# Reshaping a minibinder against a HicA-like toxin

A tryptophan sits on a strand of the target, just past a short loop of proline, glycine, serine, lysine and histidine. Its broad ring offers both a nonpolar face and a hydrogen-bond donor. The protein is a HicA-like toxin from a HicAB toxin-antitoxin system of Chromatiaceae, and the binder was a 72-residue design with three helices.

Target sequence: MMVSTNPDVRALVRWALKQYPWLCLEPGSKHWRLRSERSQDFTPIPVSPSEFKVVKQLRAQIRRLAQQGRGLIDSKRR

Starting binder: GPDYDSPEYKKRLYDKYYDTFENNYDFYARNPYYRRALERAGTREAFIRNQAAKAAYYVQYQKKYGKLPDEQ

This is the structural model for those sequences.
């Protein structure tokens, strides 16, 4: 089942799951969502975006989600 | 890690997502993305079962293989 009608969103989700193994795609209350096993936070996946800026916004949200719980340690080492 | 192929694990996933779709049925039923799935299911109960089964499969697959299934 596709979680979005937008091919760029689908590609981004597949990329995110490879890049961040602690993320999991699952149903939420209104949308499917990427949920972090490390922080227990999540980012909903838009179902029918036709706007290109939504993909950029989602990418930023995913990166932020993936860094929670781990990113603090990494950023402090620099 | 857990045995992602065990019937007990698969049932826990199915029951979890059955509750999700049951508790949020009205929202999913209004979403145009699910219109064809609702039509194919024919009833509220069949829709919930169908979506819960698909969700459980997707999550189990992700846990086992670290990626989404291909649906070409």
């Amino acid at each position: 089942m596709m979680v979005s009608t937008n091919p760029d969103v689908r590609a981004l989700v597949r990329w995110a799951l490879k890049q961040y193994p602690w993320l999991c795609l699952e149903p939420g209350s209104k949308h499917w969502r990427l949920r972090s096993e490390r922080s227990q936070d999540f980012t909903p996946i838009p179902v029918s975006p036709s706007e290109f800026k939504v993909v950029k916004q989602l990418r930023a949200q995913i990166r932020r989600l993936a860094q929670q719980g781990r990113g603090l340690i990494d950023s402090k080492r620099r | 890690g857990p045995d992602y192929d065990s019937p007990e694990y698969k049932k826990r996933l199915y029951d979890k997502y059955y509750d999700t779709f049951e508790n949020n049925y009205d929202f999913y039923a209004r979403n145009p993305y699910y219109r064809r799935a609702l039509e194919r299911a024919g009833t509220r109960e069949a829709f919930i079962r169908n979506q819960a089964a698909k969700a459980a499969y997707y999550v189990q697959y992700q846990k086992k293989y670290g990626k989404l299934p291909d649906e070409q």

Nothing was assayed; every structure and every effect on binding is a model's prediction.

The tryptophan is target W32, and the loop runs from P27 to H31. At the start, binder helix 1 lay along that loop, helix 2 met the target's N-terminus, and helix 3 crossed W32 and the strand from C24 to E26. Each candidate was built on the best design so far and compared with it. All swaps refer to binder residues.

## Y28→L, Y58→F and Q62→M

Each original side chain hydrogen-bonded to target backbone: Y28 in helix 1 to G28, and Y58 and Q62 in helix 3 to M1 and L25. Per the model, binding after these swaps moved sharply downward. The candidate could not be placed reliably on the target. None of the replacements can make the original bonds, a plausible cause, though the loss cannot be pinned on any one swap.

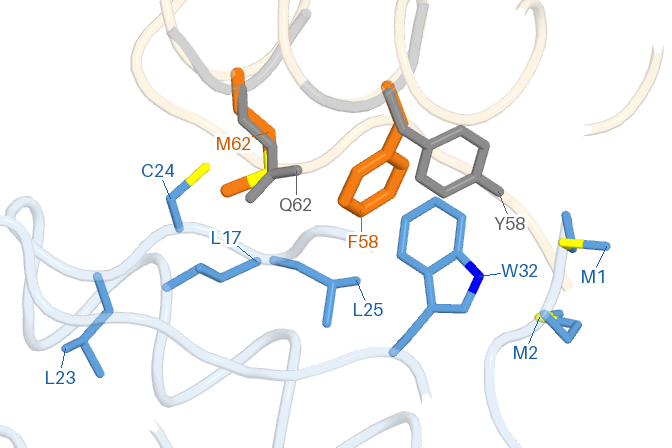
Q62→M and Y58→F laid onto the earlier pose near target M1, L25 and W32, with old side chains gray, new ones orange and target residues blue. These views use one predicted model apiece and draw its polar contacts as dashes; the discussion ignores those that don't recur across predictions.

## Y17→F and V59→W

Y17 in helix 1 hydrogen-bonded to target E26 and touched P27, while V59 in helix 3 rested against target C24 and E26. This variant probably bound far less strongly, and its position was uncertain. Removing a hydroxyl and adding a bulky ring beside the same glutamate may have left it crowded and short of a partner.

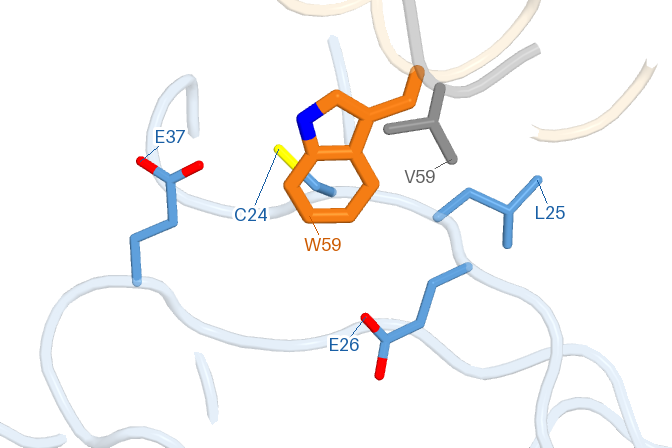
V59→W beside target C24, L25, E26 and E37.

## Y28→E and Y58→L

The ring of Y28 lay against target S29 and K30, and that of Y58 against target M1 and W32. The binder bearing both swaps was predicted to badly underperform the starting design. No dependable bound structure emerged. Glutamate might seem a natural partner for the target lysine, but it may have been a poor substitute for a ring covering the loop. The leucine's share is unknown.

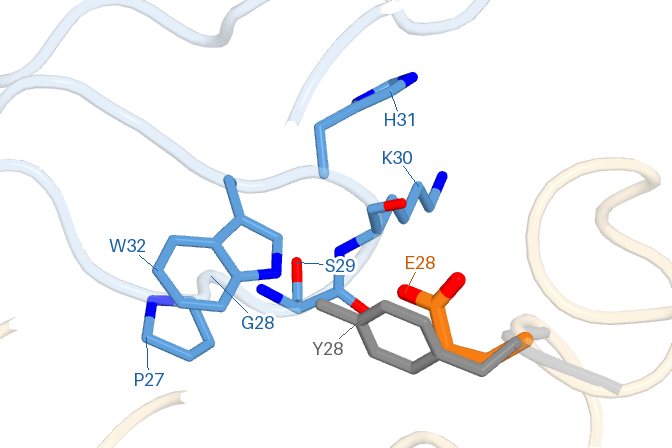
Y28→E laid onto the earlier pose along the target loop from P27 to H31.

## Y34→F

Y34 in helix 2 hydrogen-bonded to target W32. The swap was predicted to be strongly affinity-reducing, and the model could not settle on a binding arrangement. Only a hydroxyl had been removed, which suggests that this polar group helped position the starting binder.

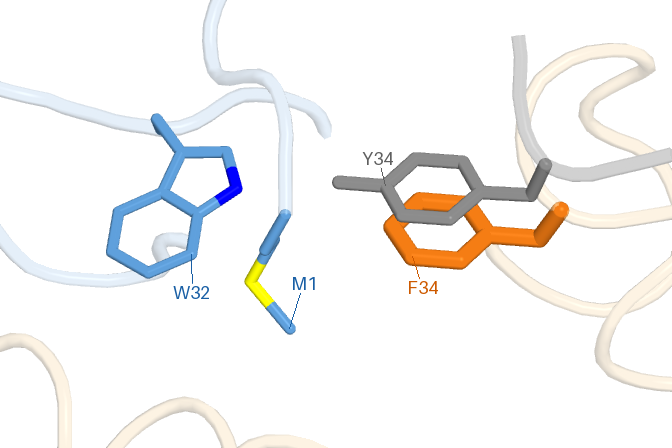
Y34→F near target M1 and W32.

## F27→W and Q62→A

F27 in helix 1 leaned on target K30, and Q62 bonded to the backbone of target L25. Given these swaps, the model expected greatly diminished binding and offered no trustworthy complex. Alanine cannot make the backbone bond, and tryptophan may have fitted the loop poorly; either could have been responsible.

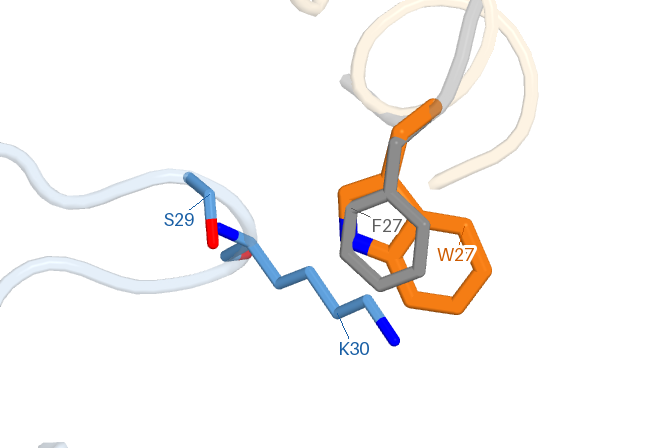
F27→W laid onto the earlier pose beside target S29 and K30.

## Y33→R, Y58→H and Q62→K

Y33 in helix 2 bonded to the backbone of target M2 and covered V3, T5 and V47. Y58 touched target M1 and W32, and Q62 held target L25. Predicted binding fell steeply, with no reliable placement. The swaps brought positive charge and polar groups to largely nonpolar patches of a basic protein, which probably suited them poorly.

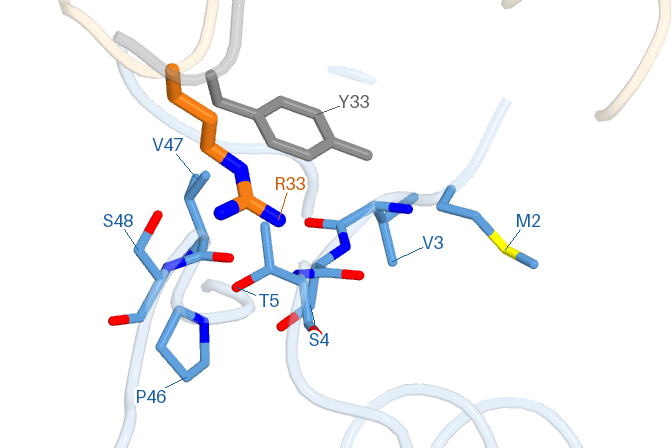
Y33→R laid onto the earlier pose among target M2, V3, T5 and V47.

## T20→V and R30→S

Both positions lie in helix 1. T20 only grazed target P27 and G28, and R30 had no lasting contact with the target. This variant was predicted to bind more strongly, and it became the best design so far.

V20 now sat against target P27, while S30 still had no steady partner. Binder Y28 shifted its contact from target S29 to H31. Valine resembles threonine in shape but has a methyl in place of the hydroxyl, a sensible match for proline's nonpolar ring. Removing the arginine's charge may also have helped.

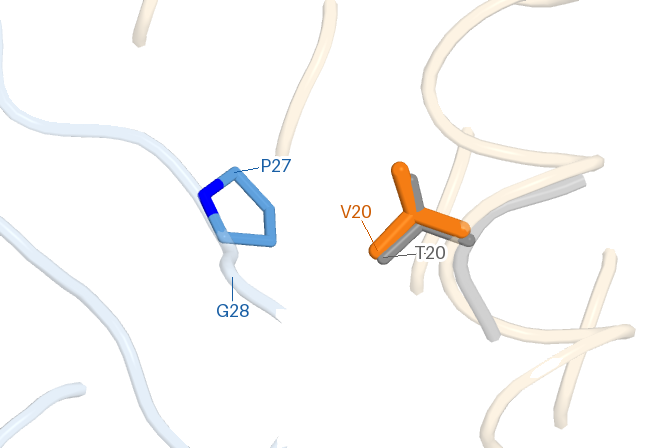
T20→V beside target P27 and G28.

## F27→Y and A55→I

F27 contacted target K30, and the small A55 in helix 3 tucked against target P27 and W32. The binder bearing these swaps fell far short of the best design so far in the prediction, and its placement was doubtful. Isoleucine may have been too large for the space by those two rings, although the added hydroxyl at position 27 could have contributed.

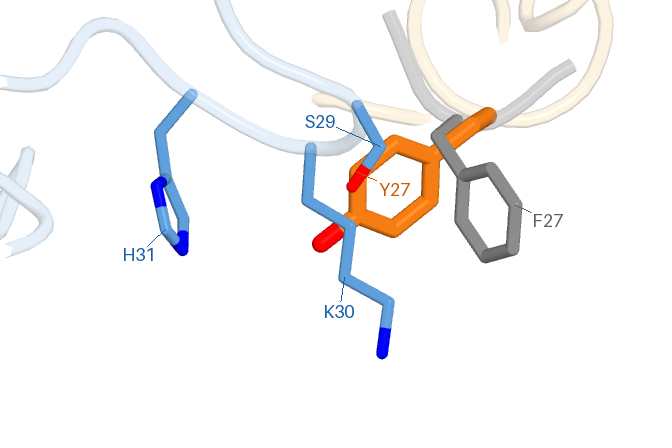
F27→Y laid onto the earlier pose near target S29, K30 and H31.

## Y33→I and Y58→R

Y33 by now hydrogen-bonded to the target backbone from M1 to V3, and Y58 lay against target M2 and W32. The model marked the pair as strongly affinity-reducing.

I33 touched target M2, S4, T5 and V47 but made no backbone bonds, and R58 lay against target M1 and W32. Farther off, binder Y28 lost contact with target K30 and H31, and binder P69 lost its backbone bond to target R14. Losing the hydrogen bonds of Y33, or placing a charge by the tryptophan, may have loosened the whole interface.

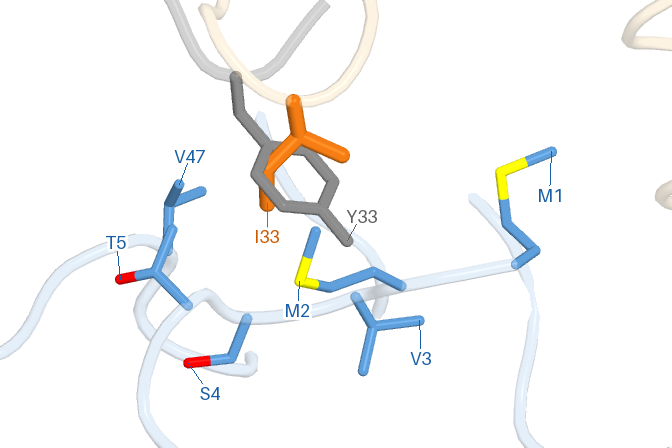
Y33→I among target residues M1 to T5 and V47.

## Y58→I

Y58 still rested on target M2 and W32, no longer making its original backbone bond. Given isoleucine here, the model expected improved binding, and the swap was carried forward.

I58 touched the same target residues, while binder Y28 lost its contact with target H31. The contacts alone do not explain the gain; a compact nonpolar side chain may simply have fitted better. This result also cautions against blaming the earlier losses on removal of Y58, since those candidates all carried other swaps.

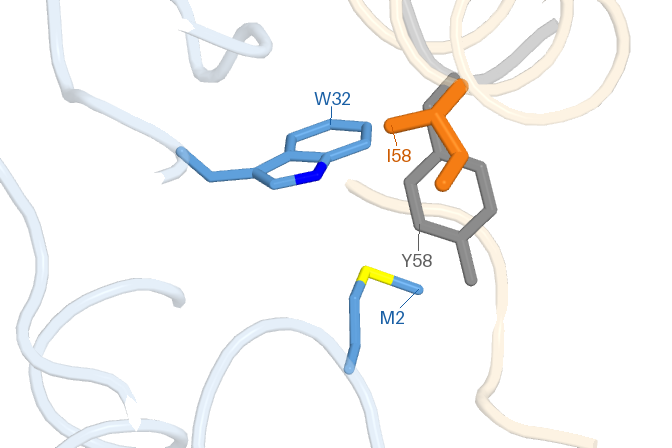
Y58→I against target M2 and W32.

## Y17→I and F27→W

Y17 hydrogen-bonded to target E26 and touched P27, and F27 met target K30. Per the model, binding moved a long way downward.

I17 kept target P27 but lost E26, while W27 stayed against target K30. Binder K16 lost its salt bridge to target E26, and binder V20 slid from target P27 to S29. New contacts, including a bond from binder Y28 to the backbone of target S29, did not compensate. Helix 1 seems to have shifted along the loop, though either swap could have moved it.

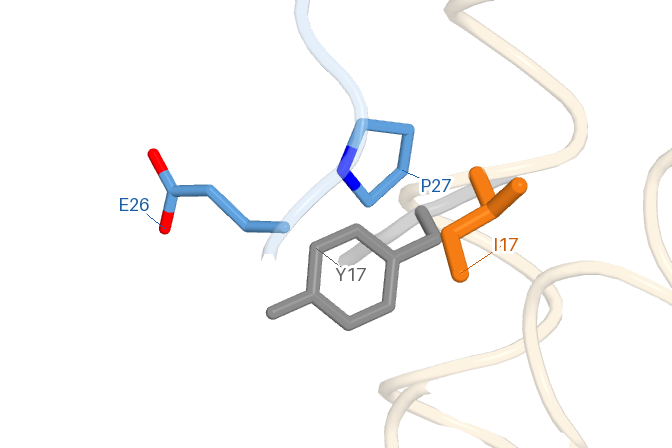
Y17→I beside target E26 and P27.

## F27→Y, Q62→R and K63→A

F27 touched target K30, Q62 bonded to the backbone of target L25, and K63 in helix 3 formed a salt bridge with target E37. The variant probably bound much more weakly, and the model could not locate it with confidence. Alanine cannot form the salt bridge, and arginine may have been too long for the backbone bond, but neither effect was isolated.

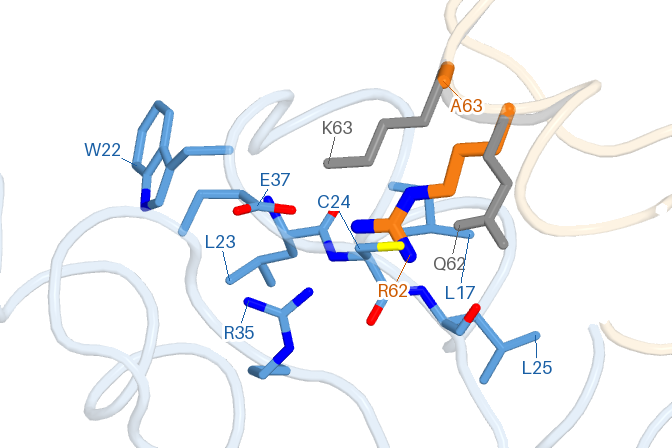
Q62→R and K63→A laid onto the earlier pose near target C24, L25, R35 and E37.

## N24→G, T43→S and A46→Q

N24 in helix 1 lay against target S29. Neither T43 in a loop nor A46 in helix 3 made sustained contact with the target. The binder bearing these swaps was predicted to outperform the best design so far, and it took that place.

G24 only brushed target S29, and S43 and Q46 still had no steady partners. Binder Y28 regained contact with target H31 and bonded to its backbone, while the salt bridge from binder K16 to target E26 disappeared. Removing the asparagine side chain may have let the target loop settle against Y28, though the other swaps could have acted through the binder's fold.

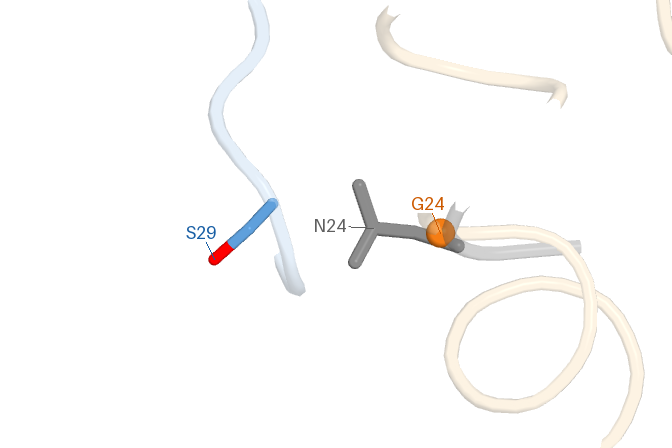
N24→G next to target S29.

## A55→M

The methyl group of A55 sat against target P27 and W32. Methionine was predicted to be severely affinity-reducing, leaving no credible bound arrangement. This swap stood alone and agreed with the earlier candidate containing isoleucine here. The space apparently had too little room even for a flexible larger side chain.

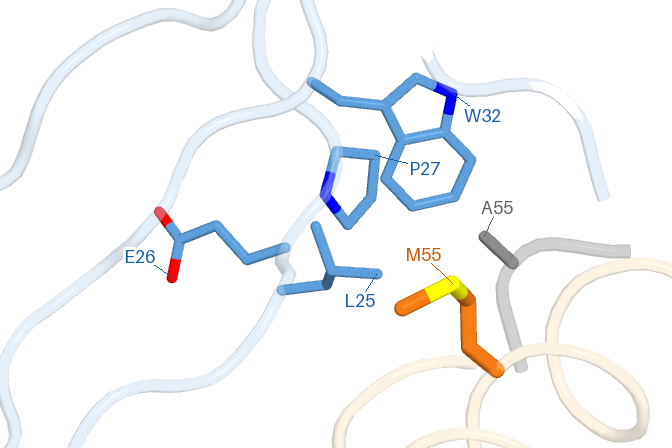
A55→M near target L25, E26, P27 and W32.

## F27→L and P69→F

F27 leaned on target K30. P69, in the binder's C-terminal tail, touched target M2 and made a backbone bond to target R14. The model expected much diminished binding and was unsure where the binder sat. Leucine lacks a flat face for the lysine, and replacing proline may have freed the tail from a useful shape; either might explain the loss.

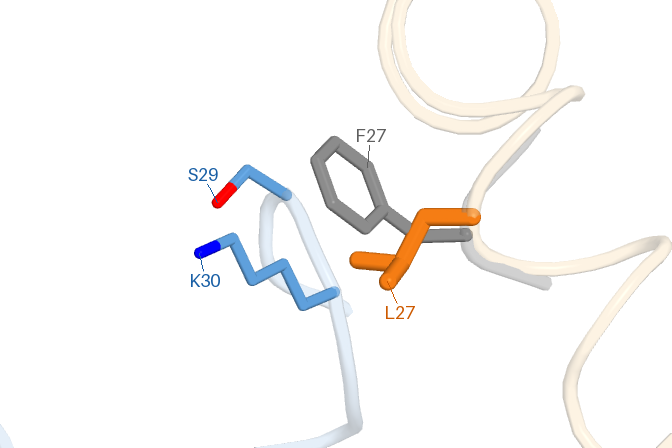
F27→L laid onto the earlier pose beside target S29 and K30.

## Y17→L, I58→V and Q62→V

Y17 lay against target E26 and P27, now without its hydrogen bond. I58 touched target M2 and W32, and Q62 bonded to the backbone of target L25. Computed binding dropped sharply, and no well-defined complex resulted. All the replacements were smaller, so together they may have left gaps as well as removing the glutamine's bond.

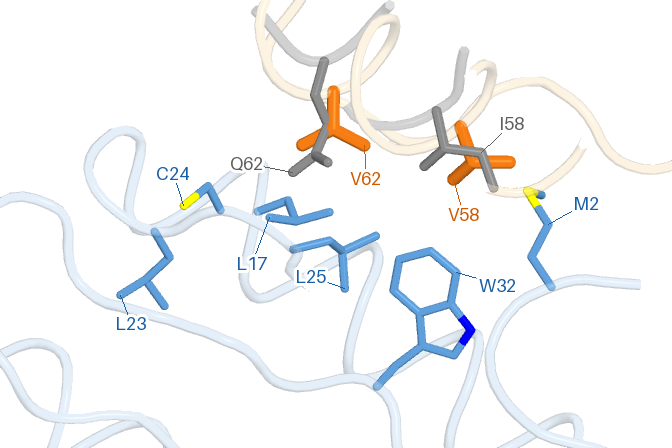
Q62→V and I58→V near target M2, L17, L25 and W32.

## F21→Y

F21 in helix 1 rested against target P27. The tyrosine variant was predicted to bind far less strongly.

Y21 still touched target P27. Binder K16 recovered its salt bridge to target E26, and binder Y33 and Q62 gained contacts with target M2 and L17. However, binder Y28 lost its hold on target K30 and H31. The extra hydroxyl found no recognizable bonding partner on the target and may have displaced the loop.

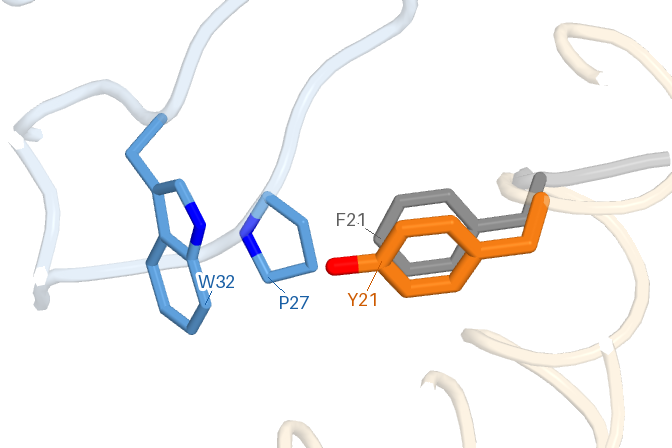
F21→Y near target P27 and W32.

## The final design

The best design overall carried T20→V, N24→G, R30→S, T43→S, A46→Q and Y58→I. It was predicted to bind far better than the start, and the model was confident of its interface.

Final binder: GPDYDSPEYKKRLYDKYYDVFENGYDFYASNPYYRRALERAGSREQFIRNQAAKAAYIVQYQKKYGKLPDEQ

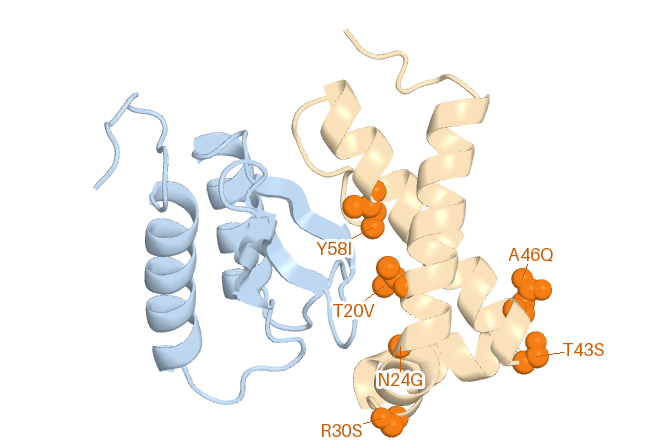
The whole final complex, with the target pale blue, the binder pale orange and side chains that differ from the start as orange spheres.

## What this target wants from a binder

The predictions favor a close nonpolar fit around target P27 and W32: a small alanine at binder position 55, isoleucine at 58, phenylalanine at 21 and probably valine at 20. Single swaps argue against enlarging A55 or adding a hydroxyl to F21. They also argue for keeping the hydroxyl of Y34, although its bond to target W32 was absent from the final interface.

Around this center, the predictions favor side chains that both cover the surface and hydrogen-bond to exposed target backbone. Binder Y28 did so at target G28 and H31, Y33 at the target's N-terminus, and Q62 at target L25. Binder Y17 and V59 flanked target E26, and F27 lay against target K30, with glycine accommodated nearby at binder position 24. Every replacement of those six contact residues fared poorly, but always alongside other swaps, so their individual importance is less certain.

At the edges, binder K63 paired with target E37, and the tail held the target helix through the backbone of L68 and P69 and the salt bridges of E71 to target R10 and R14. The modelled results favor keeping charge at such edges and away from the nonpolar patches. They also discourage trading a good fit on the target loop for an extra salt bridge, since the one between binder K16 and target E26 proved dispensable.